# Pairing a minibinder with a strand of a putative tail protein

A binder that lies alongside a β-strand faces two chemical problems at once. Its backbone must line up to share hydrogen bonds, and its side chains must suit the surfaces on either side of the pairing. On the target studied here, a putative tail protein from Mycolicibacterium sp., those surfaces mixed aromatic rings with charged groups and were flanked by the N-terminus and an acidic loop.

Target sequence, possibly a single domain of the protein: MMTFKKDPGEKLDYAFDWDDDTQGPYLESGETISASAWVVPSGITEVSASYTDTITKIWLSGGTEGTSYELENTITTSEGRIVVRSFIVVVEER

Starting minibinder, 63 residues: MEIIGEFDAENRRAYFGLRSDKTGGYLIFSDSVESRDMSDEELEELVEEVAERFEERMKRYDA

The predicted pose of the binder on its target:
Amino acid sequence: MMTFKKDPGEKLDYAFDWDDDTQGPYLESGETISASAWVVPSGITEVSASYTDTITKIWLSGGTEGTSYELENTITTSEGRIVVRSFIVVVEER
Amino acid sequence: MEIIGEFDAENRRAYFGLRSDKTGGYLIFSDSVESRDMSDEELEELVEEVAERFEERMKRYDA
């Protein structure tokens, strides 16, 4: 699970690449994302979210200095699989 | 381009975050690994072995 730092004043995008074709891919050959949902904890703001056939993205703003937020992304694939990935944002002043 | 790596022994995956030159945010991707034990040195070696592939993915993403 990746951890990233963010200043409270920043608006930044975070994205998952689901088309890892080297070893143990999240998507199989030709498989695409058909739906994406994010669980965003209280205290940090989802500005927007989008996805392509293979990438999901969320734009985040805000957050309280000294607080860690776990962002959870669940996709449904074209083959009906349900897969979940998460990352952590640690909010710190500059 | 800066690459951040992390190892998840429970899932036997290495995760990589590449910082976008365009936005300053991150693209996250992963690779499955055969071992549940990976030292910091082994993770760094993996990052170096696949760095060109990760940078190419980031360039396409930012394009």

All structures and binding outcomes described here were computed, not measured.

In the starting model, Y26 and I28 on the binder's third strand formed backbone hydrogen bonds with target D13, A15 and D17. The binder's first two strands met target M1 and M2, and its helix reached target D20, T22, I55 and K57. Each variant carried a pair of mutations and was compared with the working design, the best sequence up to that point.

## The paired strand and its surroundings

Variant 1, with Y26→A and R57→D, was a far weaker predicted hit than the working design. Binder Y26 had rested against target F4 and Y14, while R57 had formed a salt bridge with target D20. The variant could not be placed reliably on the target. Alanine retains the backbone groups needed for pairing but has no ring, and aspartate would face a like charge, so either mutation could have been responsible.

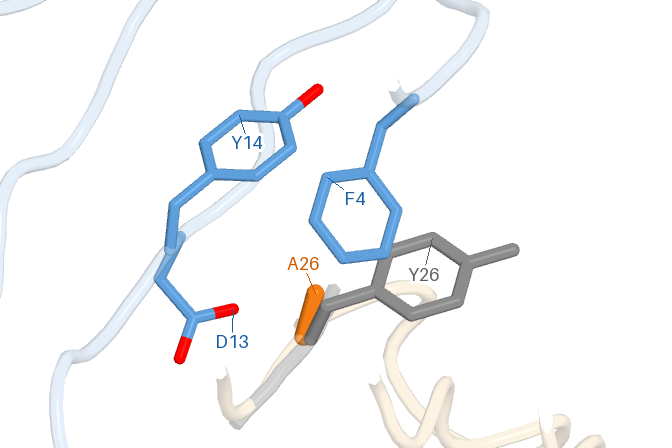
Binder Y26→A beside target F4, D13 and Y14, with the old side chain in gray, the new one in orange and target residues in blue. In every panel, a dashed line is a polar contact in that particular model; the text goes by what most predictions agree on, which may be fewer bonds.

Given D8→E and R13→H, the model expected greatly diminished binding for variant 2. Binder D8 had made no lasting contact, whereas R13, on the second strand, had hydrogen-bonded to the backbone of target G24 and leaned on the target's own Y26. No dependable complex emerged. Histidine is shorter than arginine and mostly neutral, and it may have been unable to hold that loop.

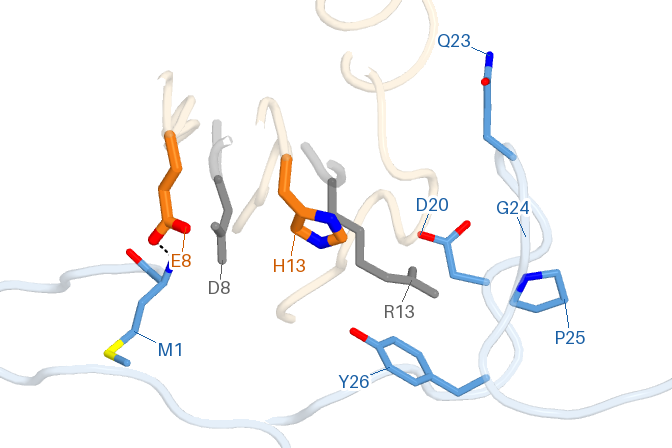
Binder R13→H and D8→E, with target M1, D20 and Q23 through Y26.

In variant 3, I4→V and G24→M were predicted to leave the binder holding the target much less tightly. Binder I4, on the first strand, had contacted target M2, and G24, at the start of the third, had only grazed target L12. With the new binding mode unresolved, the cause remained open. Valine offers less nonpolar surface than isoleucine, and methionine adds bulk while restricting the backbone more than glycine does.

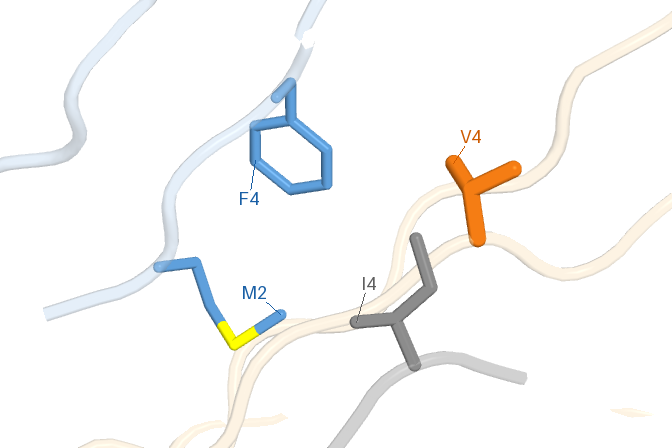
Binder I4→V near target M2 and F4, with the variant overlaid on the earlier design's pose.

Variant 4, carrying E6→Y and R53→F, was set against the working design, and its computed binding was far inferior. Binder E6 had lain against target M1 and M2 and hydrogen-bonded to the M2 backbone, while R53, in the helix, had touched target T22. The model settled on no clear arrangement. Both mutations exchanged a flexible, charged side chain for a rigid ring, which may have fitted these partly polar contacts poorly.

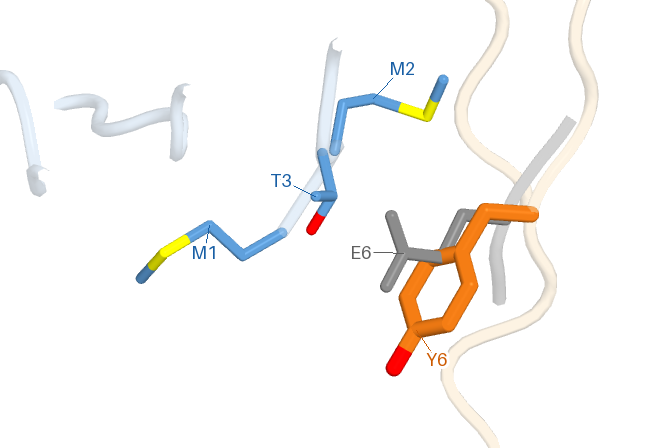
Binder E6→Y beside target M1, M2 and T3.

## The helix end near target K57

Taking on T23→N and Y61→L in variant 5 brought a large predicted loss of binding. Binder T23, in a loop, had hydrogen-bonded to target D13 and touched W59. Binder Y61, near the end of the helix, had covered target A15, I55 and K57 while hydrogen-bonding to D13 and K57. No trustworthy complex was obtained. Leucine cannot supply tyrosine's side-chain hydrogen bonds, although the loss of threonine's methyl group may also have mattered.

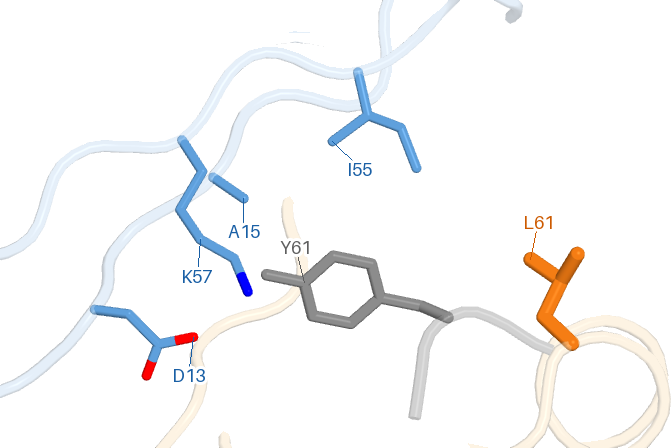
Binder Y61→L among target D13, A15, I55 and K57, with the variant overlaid on the earlier design's pose.

Variant 6, with Y15→M and Y61→M, was modelled as a much weaker hit. Binder Y15, on the second strand, had contacted target M1 and M2, so the variant lost a ring both there and beside target K57. Its position on the target was uncertain. The poor results with leucine and methionine suggested that a nonpolar chain was insufficient at binder position 61, but neither was tested alone.

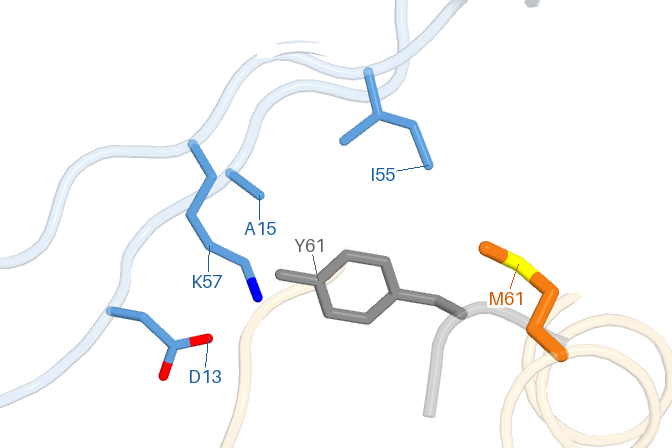
Binder Y61→M with target D13, A15, I55 and K57, superimposed on the earlier design's pose.

## The aromatic patch and the acidic loop

Given Y26→W and D31→I, variant 7 was expected to show essentially unaltered binding. Binder W26 kept tyrosine's contacts with target F4 and Y14 and its backbone pairing with D13 and A15. Binder D31 had brushed target T22 and Q23, whereas isoleucine lay against target D21. Elsewhere, binder R57 gained a hydrogen bond to the backbone of target D19, and binder E6 lost its bond to target M2. The larger ring appeared to fit, but neither mutation was adopted from this variant.

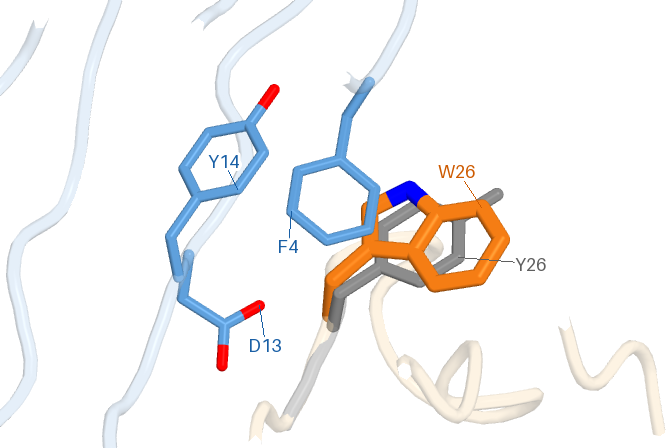
Binder Y26→W beside target F4, D13 and Y14.

In variant 8, I28→M and R53→T were predicted to leave binding about as tight as before. Binder I28 had sat against target F4, F16 and F87; methionine kept these contacts and the backbone pairing, and also reached target Y14 and A15. Binder T53 no longer reached target T22. Binder R60 gained a salt bridge with target D17, but E6, L27 and Y61 lost interactions with target M2, D17 and I55, respectively. Gains and losses may have cancelled, and the working design was unchanged.

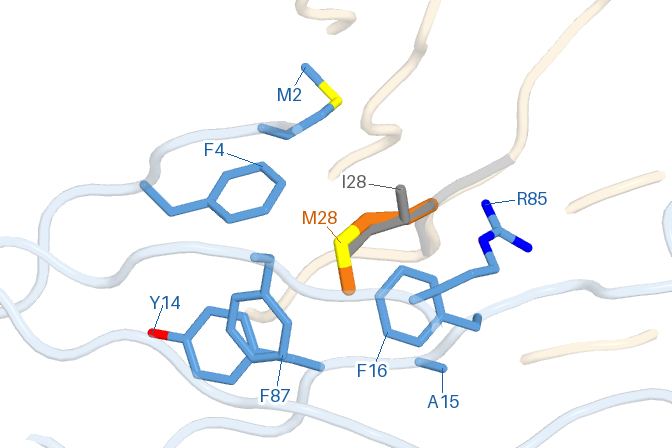
Binder I28→M among target residues including F4, Y14, A15, F16 and F87.

When variant 9, carrying I4→L and F29→L, was set against the working design, its computed binding was superior. Binder L4 retained the contact with target M2 and extended to target F4. Binder F29 had only skimmed target D17 and R85, whereas leucine settled against target D17 and D20. Binder I28 also gained contact with target A15. Leucine's shape seemed to fit more closely at both sites, although their contributions could not be separated. Both mutations were carried forward.

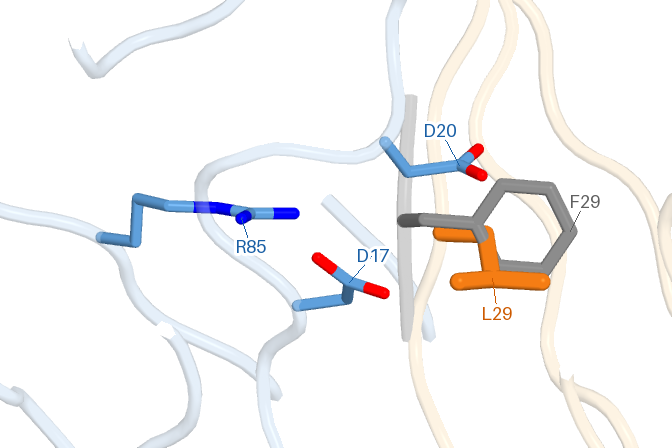
Binder F29→L near target D17, D20 and R85.

Introducing D31→N and R57→E in variant 10 resulted in a large loss of modelled binding. In the updated working design, binder R57 formed a salt bridge with target D17, and glutamate put a negative charge beside that same aspartate. Binder N31 removed a similar like-charge pairing with target D21, leaving only a faint contact. Binder T23 also lost its packing against target D13 and W59, although binder Y61 gained a hydrogen bond to D13. The charge reversal was the likelier cause, consistent with variant 1.

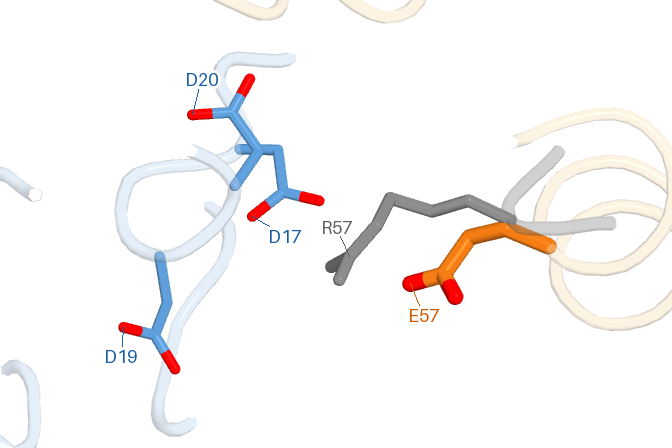
Binder R57→E beside target D17, D19 and D20.

Variant 11, with Y26→W and E41→A, was a stronger predicted hit than the working design. Tryptophan again preserved the backbone pairing and the contacts with target F4 and Y14. Binder position 41, in the helix, had no stable target contact before or after, and binder I28 lost its packing against target A15. These contacts did not explain the gain. Because Y26→W had brought no net benefit in variant 7, the accompanying mutation or the new leucines may have mattered. W26 and A41 both entered the working design.

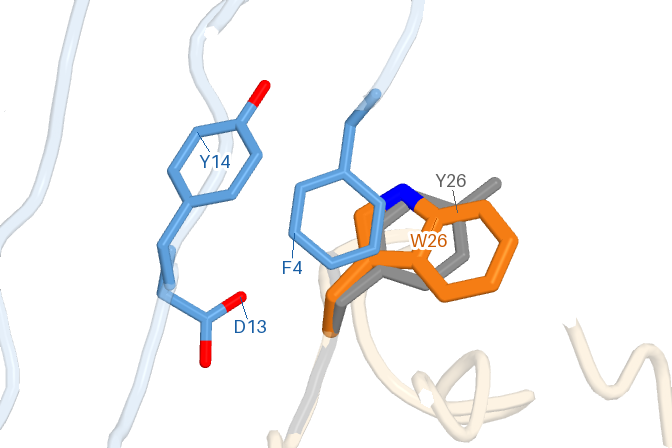
Binder Y26→W with target F4, D13 and Y14.

Given G17→Y and I28→E, the model expected sharply diminished binding for variant 12. Binder G17, on the second strand, had been just within reach of target M2 and F4, and binder I28 had occupied the patch formed by target F4, F16 and F87. No credible placement was found. Burying a carboxylate among phenylalanines is costly, and a tyrosine in place of glycine could have crowded the same region.

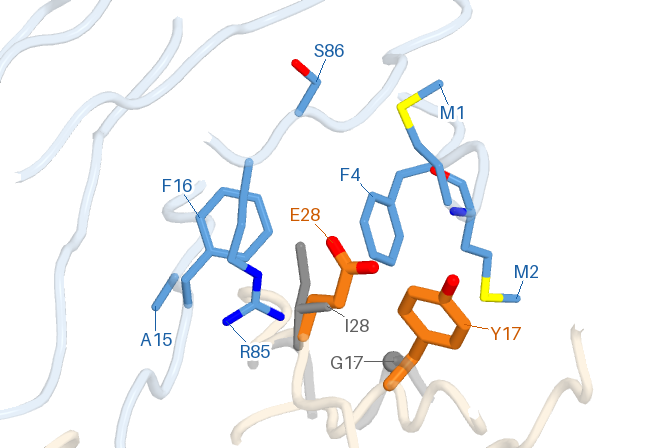
Binder I28→E and G17→Y, with target residues including M2, F4, A15 and F16.

## The loop around target Q23

In variant 13, D31→I and S32→P were predicted to leave the binder attached less tightly. Binder S32 had contacted target Q23 and hydrogen-bonded to its backbone. Proline, which has no hydrogen-bond donor, only brushed target T22 and P25, while binder I31 rested on T22. Binder L27 and R57 gained contacts around target D17, but binder E6 lost contact with target M2 and binder Y61 lost its hydrogen bond to target K57. Since D31→I had been tolerated in variant 7, proline was the more plausible cause.

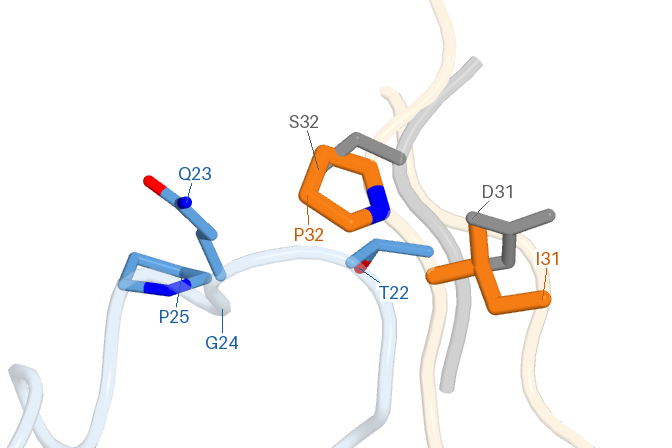
Binder S32→P and D31→I beside target T22, Q23, G24 and P25.

Variant 14 combined R13→D and F54→L, and its computed binding was far inferior to that of the working design. Aspartate lost both of arginine's interactions, with target G24 and Y26, and binder S32 lost its hydrogen bond to target Q23. Together with variant 2, this suggested that the loop called for arginine's reach and donor groups. Binder position 54 made no consistent target contact in either form, although leucine could have altered the binder's internal packing.

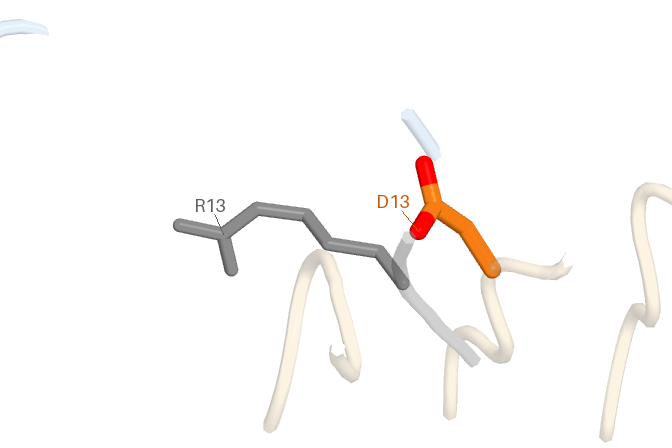
Binder R13→D, with the old binder overlaid on the new pose and no target residue near enough to be drawn.

## The strands near the target's N-terminus

Adding G5→V and G25→Y in variant 15 produced a large predicted loss of binding. Binder G5 had made glancing contact with target M2, as had binder G25 with target L12 and D13. The variant had no well-defined bound position. G25 directly preceded the paired segment of the third strand, so a ring there may have obstructed pairing, though the branched valine could also have contributed.

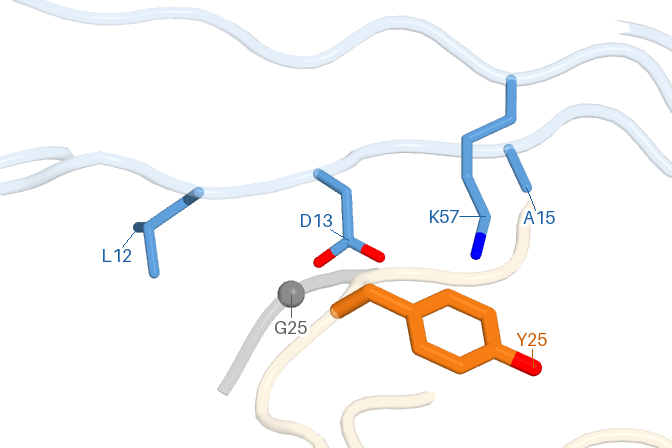
Binder G25→Y near target L12, D13, A15 and K57.

Variant 16, with G5→A and A14→V, was computed to be a stronger hit. Binder A5, like glycine, only grazed target M2, and binder position 14 stayed out of steady contact. The changes appeared nearby: in this comparison binder L4 gained contact with target M2, while binder E6 exchanged its M2 contact for a hydrogen bond to the backbone of target M1. Alanine restricts the backbone more than glycine, and valine favors β-structure, so the mutations may have steadied the binder's sheet. Both were carried forward.

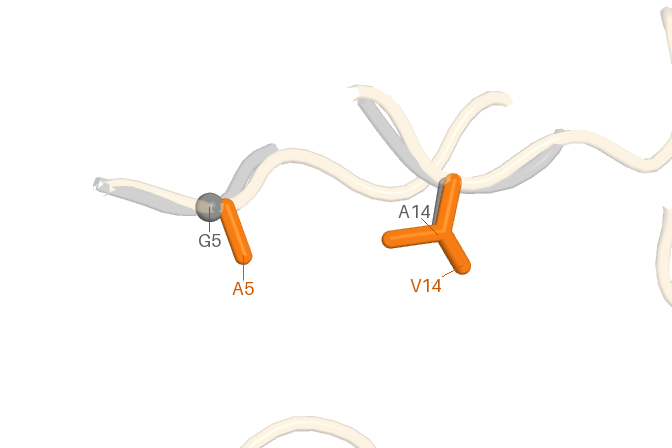
Binder G5→A and A14→V, with no target residue near enough to be drawn.

## Along the binder's third strand

Given F16→R and L29→K, the expected binding of variant 17 was greatly diminished. Binder F16 had scarcely contacted target M2, and binder L29 had rested against target D17 and D20. Lysine might seem suited to those aspartates, yet no reliable complex formed in the model. Leucine's fit may have been worth more than a charge, or arginine at position 16 may have disturbed the binder's fold.

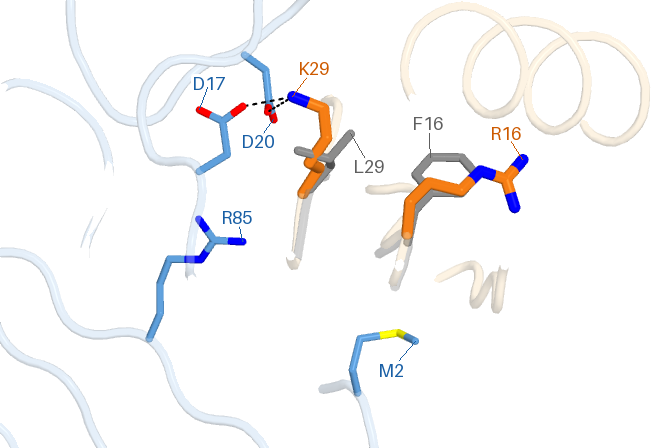
Binder L29→K and F16→R, with target M2, D17, D20 and R85.

In variant 18, W26→F and L27→E were predicted to leave the binder far less tightly bound. Binder W26 had covered target F4 and Y14, and binder L27 had contacted target A15. The new contacts could not be established. Phenylalanine retained an aromatic ring, so suspicion fell mainly on glutamate, which replaced a nonpolar contact with a negative charge in the vicinity of target D17.

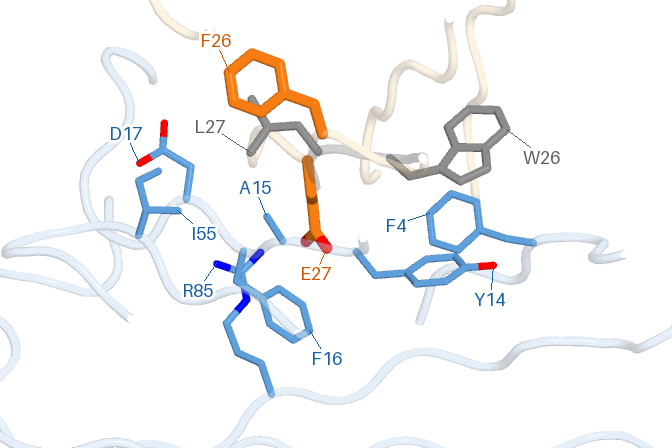
Binder L27→E and W26→F near target F4, Y14, A15 and D17, with the variant overlaid on the earlier design's pose.

Taking on T23→R and L29→H in variant 19 led to a large loss of computed binding. Binder R23 formed a salt bridge with target D13, but gave up threonine's contact with target W59 and approached the positive charge of target K57. Binder H29 left target D17 and hydrogen-bonded to target D20 and T22. Binder G24 and G25 gained backbone bonds to target D13, while binder R13 released target G24 and Y26, and binder E6 lost its bond to target M1. The new polar interactions apparently did not offset the repulsion and lost contacts.

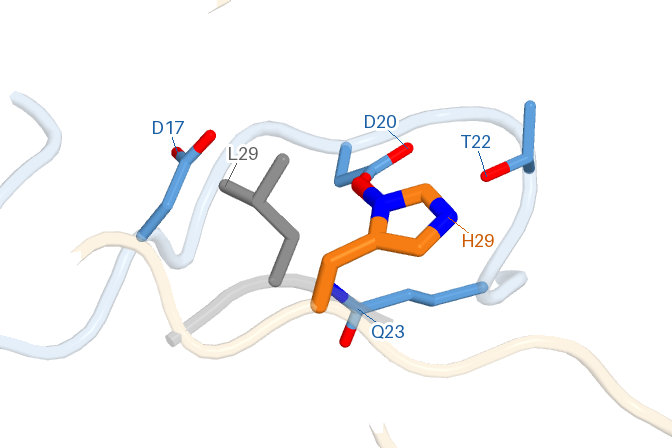
Binder L29→H beside target D17, D20, T22 and Q23.

## The interface as a whole

The best design was variant 16, whose predicted binding was far better than that of the starting sequence. It carried I4→L, G5→A, A14→V, Y26→W, F29→L and E41→A.

Final sequence: MEILAEFDAENRRVYFGLRSDKTGGWLILSDSVESRDMSDAELEELVEEVAERFEERMKRYDA

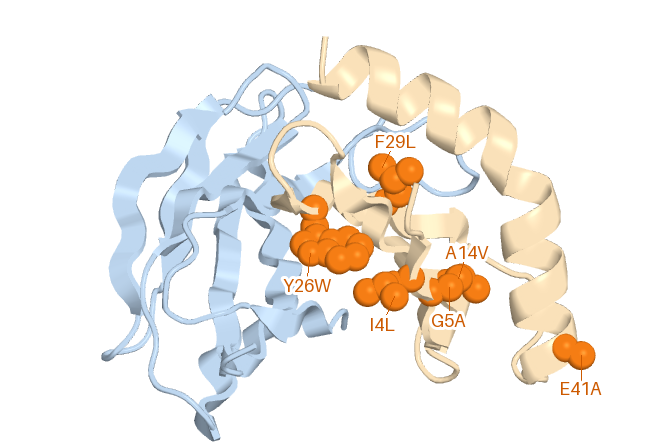
The final complex, with the target in pale blue, the binder in pale orange and side chains that differ from the start as orange spheres.

The predictions favored a binder strand paired with target D13, A15 and D17 and lined with largely nonpolar side chains. Binder position 26 took tryptophan or tyrosine against target F4 and Y14, and position 28 took isoleucine or methionine against target F4, F16 and F87. Leucine suited binder position 27 beside target A15, position 29 beside target D17 and D20, and position 4 beside target M2 and F4. Alanine at position 5 and valine at 14 were favored together, possibly as support for the sheet.

Around this core, the predictions favored specific polar groups on the binder: R57 opposite target D17, R13 reaching target G24 and Y26, a compact T23 beside target D13 and W59, and Y61 offering a ring and a hydroxyl near target I55 and K57. Binder E6 and the S30 backbone added hydrogen bonds to target M1 and D20, respectively.

The predictions disfavored variants with acidic residues at binder positions 13, 27, 28 or 57, with no ring at 26 or 61, with bulky replacements for glycines 17, 24 or 25, or with proline at 32. Because mutations always came in pairs, each of these preferences remained an inference.